# Designing a minibinder against a peptidoglycan binding domain-containing protein

The target was a peptidoglycan binding domain-containing protein from Enterobacteriaceae.

Target sequence: AVAAKMLQRWLNVFNQKGMLYPDMDTDGCIGPRTINALRVFLEKRGKDGELVMLTALNCTQGERYLALAEKREANESFVYGWVKERVGV

Starting binder sequence: NNNYYAENMRLYQKIFHDIATEPGVSEAEQRRLEELLLGLMPTERARRIFRAYAQRVYDEIEAAQ

All structures and binding outcomes described here were predicted by a computer model, and none was measured.

## Helix 1 and the loop that follows it

The first step was L11I, in helix 1 of the binder. L11 lay against the target's L42, E50, M53 and L54 and made a backbone hydrogen bond to E50. The variant scored above the starting design and became the parent sequence, the basis for further mutations. I11 kept all those contacts, and binder I19 gained one with target I30. Isoleucine branches closer to the backbone than leucine, which may have seated the helix a little differently.

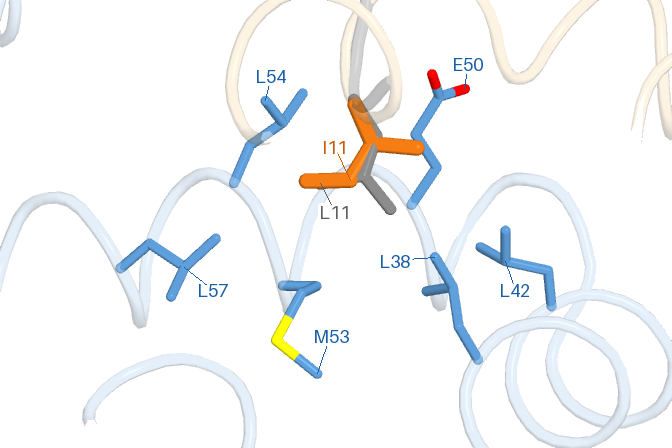
L11I beside target L42, E50, M53 and L54, with the old side chain in gray, the new one in orange and target residues in blue. These views use one predicted model apiece and draw its polar contacts as dashes; only those that persist from model to model count as bonds in the text.

One turn along the helix, I15S replaced a side chain that touched target L7 and L38. The modelled interaction got much weaker, and I15 stayed. The variant could not be placed reliably on the target. A small, polar serine probably left the two leucines without a hydrophobic partner.

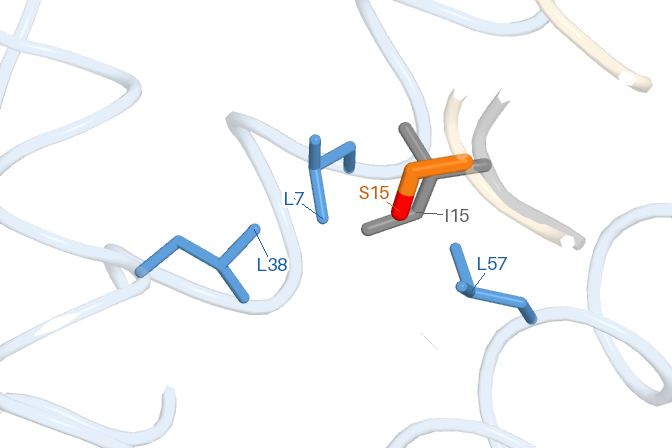
I15S near target L7, L38 and L57.

E22S changed the loop after helix 1, where the glutamate rested on target A1, V2 and A3 and hydrogen-bonded to their backbone. This mutation was predicted to destabilize the complex severely and was dropped. No dependable binding geometry emerged. A carboxylate suits the free backbone NH groups at the start of a helix, and serine likely lacked both the reach and the charge to substitute.

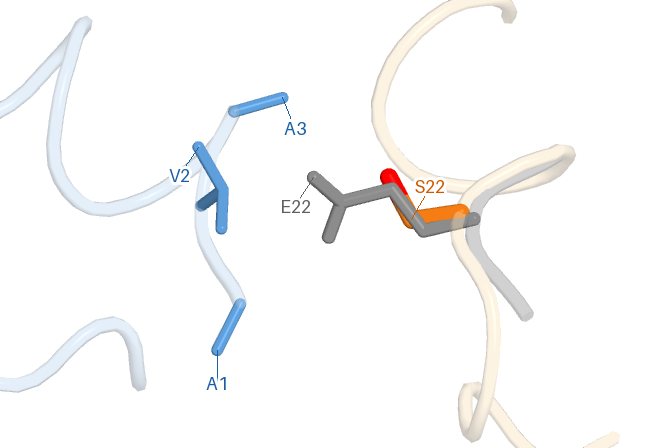
E22S overlaid on the parent complex, next to target A1, V2 and A3.

Back in helix 1, Y12W exchanged the aromatic ring that leaned on target L38 and L42. It scored far below the parent sequence, which kept its tyrosine. The model found no convincing arrangement for this complex, so poor accommodation of the larger ring was only a possible explanation.

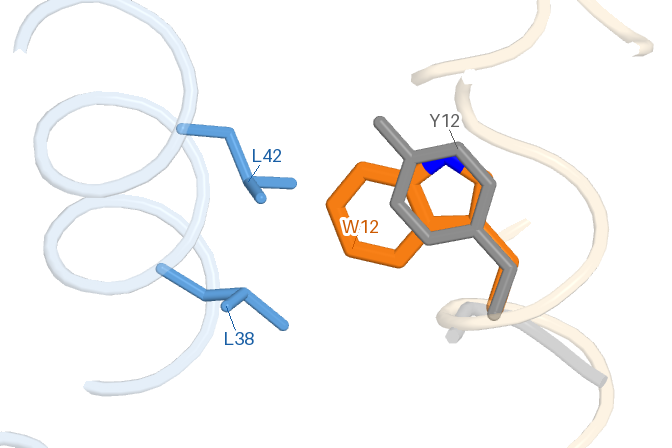
Y12W alongside target L38 and L42.

## The leucines of helix 2

In the binder's second helix, L40F altered a residue in contact with target I35, L38 and R39. The modelled interaction weakened sharply, and the mutation was set aside. F40 touched the same three residues, but binder N8 lost target L42 and binder L36 lost target G31. The rigid ring may have held its own place at the cost of the fit elsewhere.

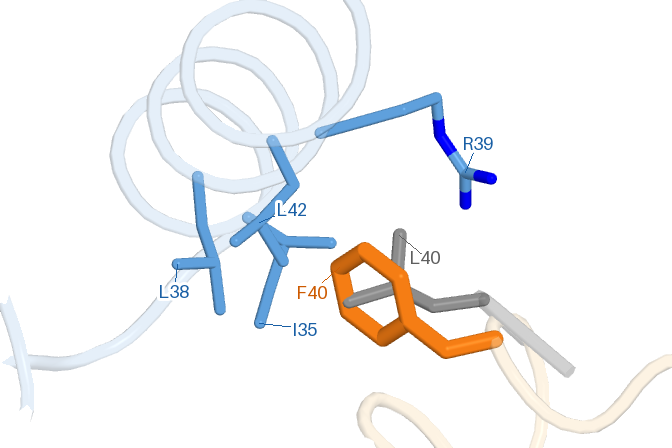
L40F with target I35, L38, R39 and L42.

The next step, L33W, replaced the leucine that sat against target I30. It scored far below the parent sequence and was not kept. The binder adopted a different orientation, with W33 on target L38 and L42. Tryptophan was perhaps too bulky for the original site.

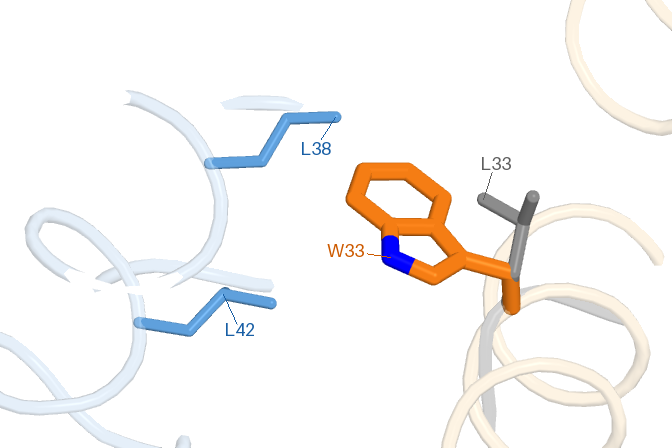
L33W with the two binders superimposed, near target L38 and L42.

## Around the target's E50 and L54

N8H lay in the loop before helix 1, where the asparagine touched target L42. The mutation was predicted to stabilize the complex, and it joined L11I in the parent sequence. H8 kept the L42 contact, extended to target G46 and E50, and formed both backbone and side-chain hydrogen bonds with E50. Its ring probably helped by combining a broad packing surface with a polar group.

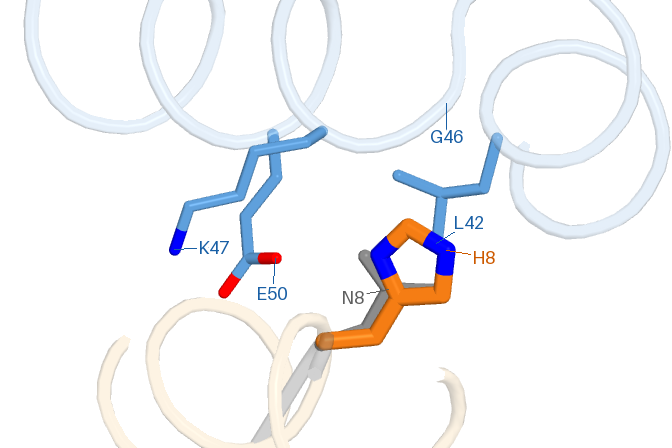
N8H among target L42, G46, K47 and E50.

I11H then put histidine where isoleucine met target L42, E50, M53 and L54 and made a backbone hydrogen bond to E50. The modelled interaction became far weaker, so I11 remained. The binder docked differently, leaving H11 against target V2 and A3. A polar ring was likely a poor match for a largely nonpolar site that had accepted both leucine and isoleucine.

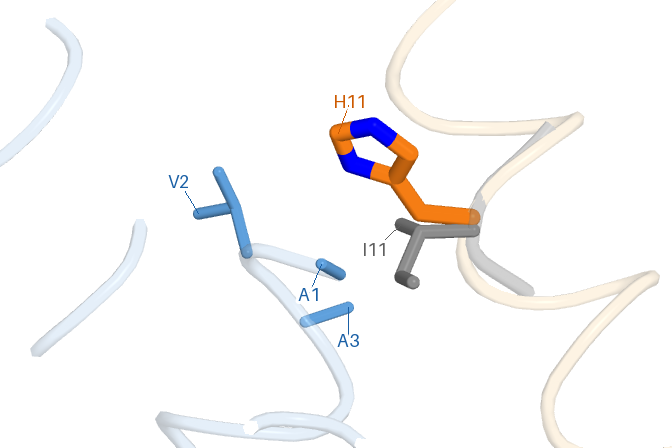
I11H with the two binders superimposed, near target A1, V2 and A3.

K14V changed a helix 1 lysine that lay along target L54 and L57, hydrogen-bonded to N58, and held its positive charge close to R86. The variant scored above the parent sequence and replaced it, now carrying N8H, L11I and K14V.

V14 contacted target L54 and R86, and binder D18 gained a salt bridge to R86, although the positive R10 of the binder also came near that arginine. Binder H8 and R10 lost their backbone hydrogen bonds to target E50, and I11 lost target L42. A nonpolar side chain at position 14, together with the new charge pair, apparently outweighed these costs.

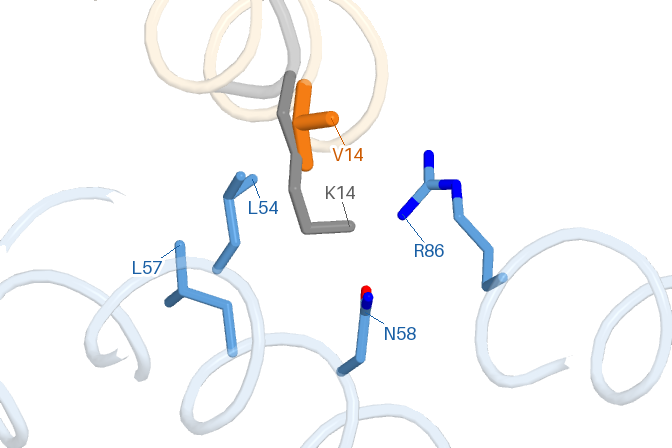
K14V facing target L54, L57, N58 and R86.

## Contacts across both helices and their loops

In helix 2, L37V shortened a residue that only grazed target I35 and L38. It scored below the parent sequence, and L37 was retained. V37 kept just a marginal contact with I35, while binder L36 gained target P32 and binder R10 moved away from target R86. These small shifts did not clearly explain the decline.

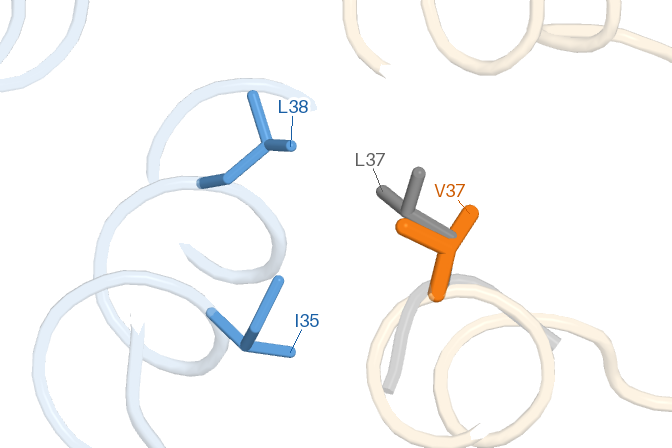
L37V near target I35 and L38.

V14L lengthened the helix 1 side chain that touched target L54 and R86. The modelled interaction was essentially unchanged, and the parent sequence kept valine. L14 added target L57, binder R10 recovered its backbone hydrogen bond to E50 and left the vicinity of R86, and binder I11 regained L42. The site seemed to accept either aliphatic residue, and the extra contacts brought no evident benefit.

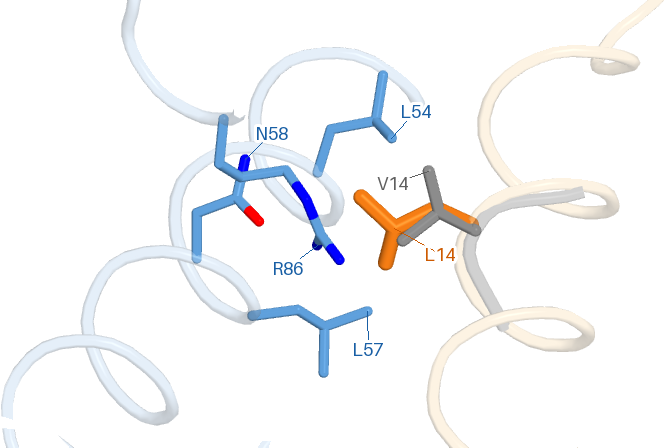
V14L beside target L54, L57, N58 and R86.

E22R reversed the charge of the loop residue that contacted target A1, V2 and A3 and hydrogen-bonded to their backbone. It was predicted to destabilize the complex greatly and was discarded. As with serine, the binder had no reliable placement. Arginine has ample length, but its side chain donates hydrogen bonds, which suggested that this site needed an acceptor, preferably a negative one.

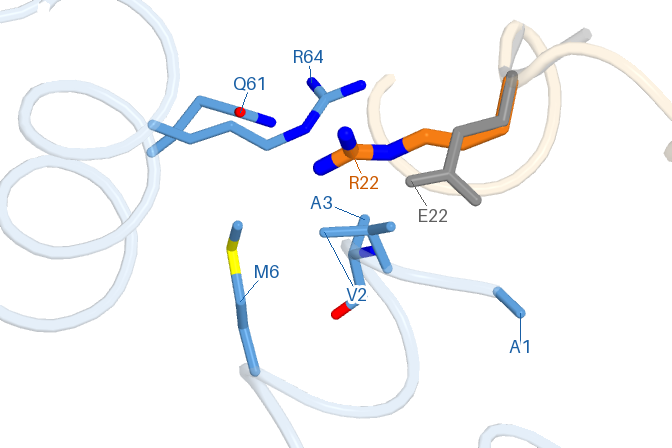
E22R overlaid on the parent complex, with target A1, V2, A3, M6, Q61 and R64.

At the other end of helix 1, H8S removed the ring that covered target L42, G46 and E50 and hydrogen-bonded to E50. The variant scored far below the parent sequence, so histidine stayed. S8 still made a hydrogen bond to E50 but none of the packing. Binder I11 also lost target E50 and binder Y12 lost L38, while binder Y4 picked up K47. The hydrogen bond alone appeared insufficient without the surface of the ring.

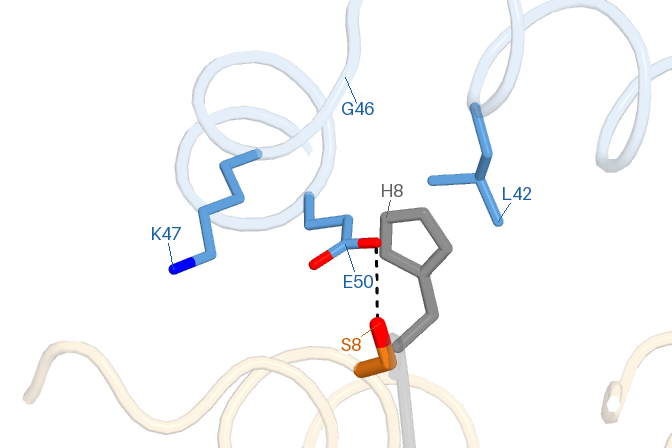
H8S among target L42, G46, K47 and E50.

With L36M, a flexible, unbranched side chain replaced the helix 2 leucine lying across target I30, G31 and I35. It scored about level with the parent sequence and was not adopted. M36 reached the same three residues, though binder Y12 lost target L38. Methionine presumably offered a comparable nonpolar surface.

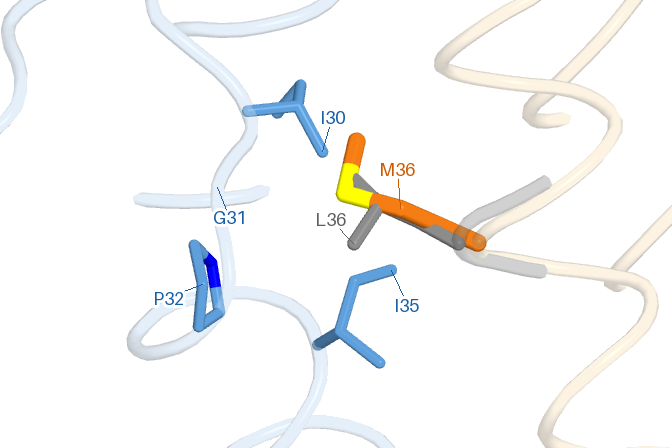
L36M against target I30, G31, P32 and I35.

Y12I substituted an aliphatic side chain for the helix 1 tyrosine resting on target L38 and L42. The modelled interaction got weaker, and Y12 was kept. I12 had no consistent contact with the target, although binder G39 gained a backbone hydrogen bond to target R39. Taken with Y12W, this suggested that the site depended on reach and shape as well as hydrophobicity.

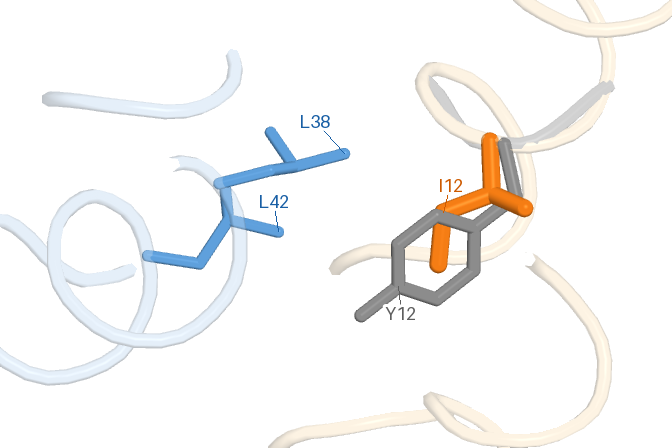
Y12I alongside target L38 and L42.

V14N placed a neutral, polar amide where valine touched target L54 and R86. A large destabilization was predicted, and the mutation was rejected. N14 held on to L54 but lost R86, and binder R10 was no longer near that arginine. Since asparagine also lacks lysine's charge, the earlier gain from valine probably required nonpolar packing and not simply relief of repulsion.

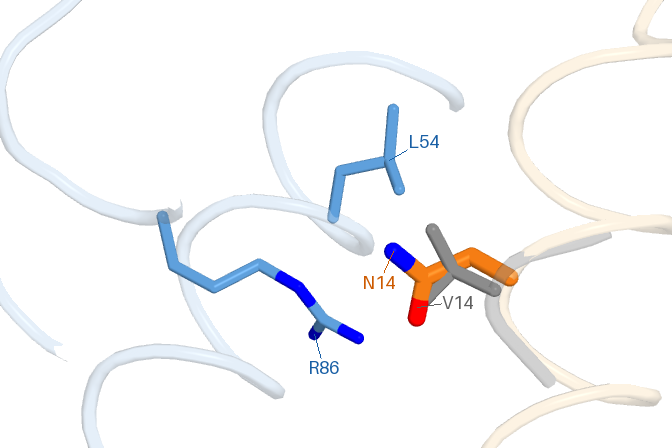
V14N next to target L54 and R86.

## The whole interface

The best design combined N8H, L11I and K14V. It scored far above the starting design, and its interface was predicted with confidence.

Final binder sequence: NNNYYAEHMRIYQVIFHDIATEPGVSEAEQRRLEELLLGLMPTERARRIFRAYAQRVYDEIEAAQ

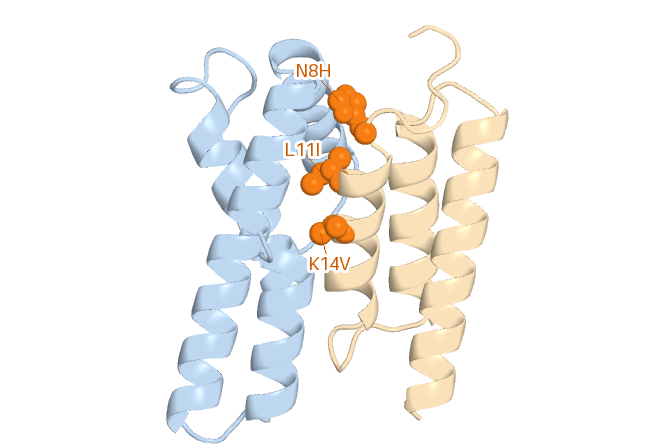
The final complex, with the target in pale blue, the binder in pale orange and the side chains changed by N8H, L11I and K14V as orange spheres.

The predictions favored a binder with a closely fitted hydrophobic face spread over two helices. On helix 1, that meant isoleucine at 11 against target M53 and L54, tyrosine at 12 over L38 and L42, valine or leucine at 14 beside L54 and R86, and isoleucine at 15 against L7 and L38. On helix 2, it meant leucines at 33, 37 and 40 and leucine or methionine at 36, facing the target stretch from I30 to R39.

Around that face, the predictions favored histidine at binder position 8, packing on and hydrogen-bonding to target E50, and glutamate at 22, accepting hydrogen bonds from the backbone of target A1 to A3. Binder D18 paired with target R86, and binder I19 touched A3, A4 and I30, though neither position was varied. The changes to avoid, by these predictions, were large aromatics at binder positions 33 and 40, tryptophan or isoleucine at 12, valine at 37, polar residues at 11, 14 and 15, serine at 8, and a short or positively charged side chain at 22.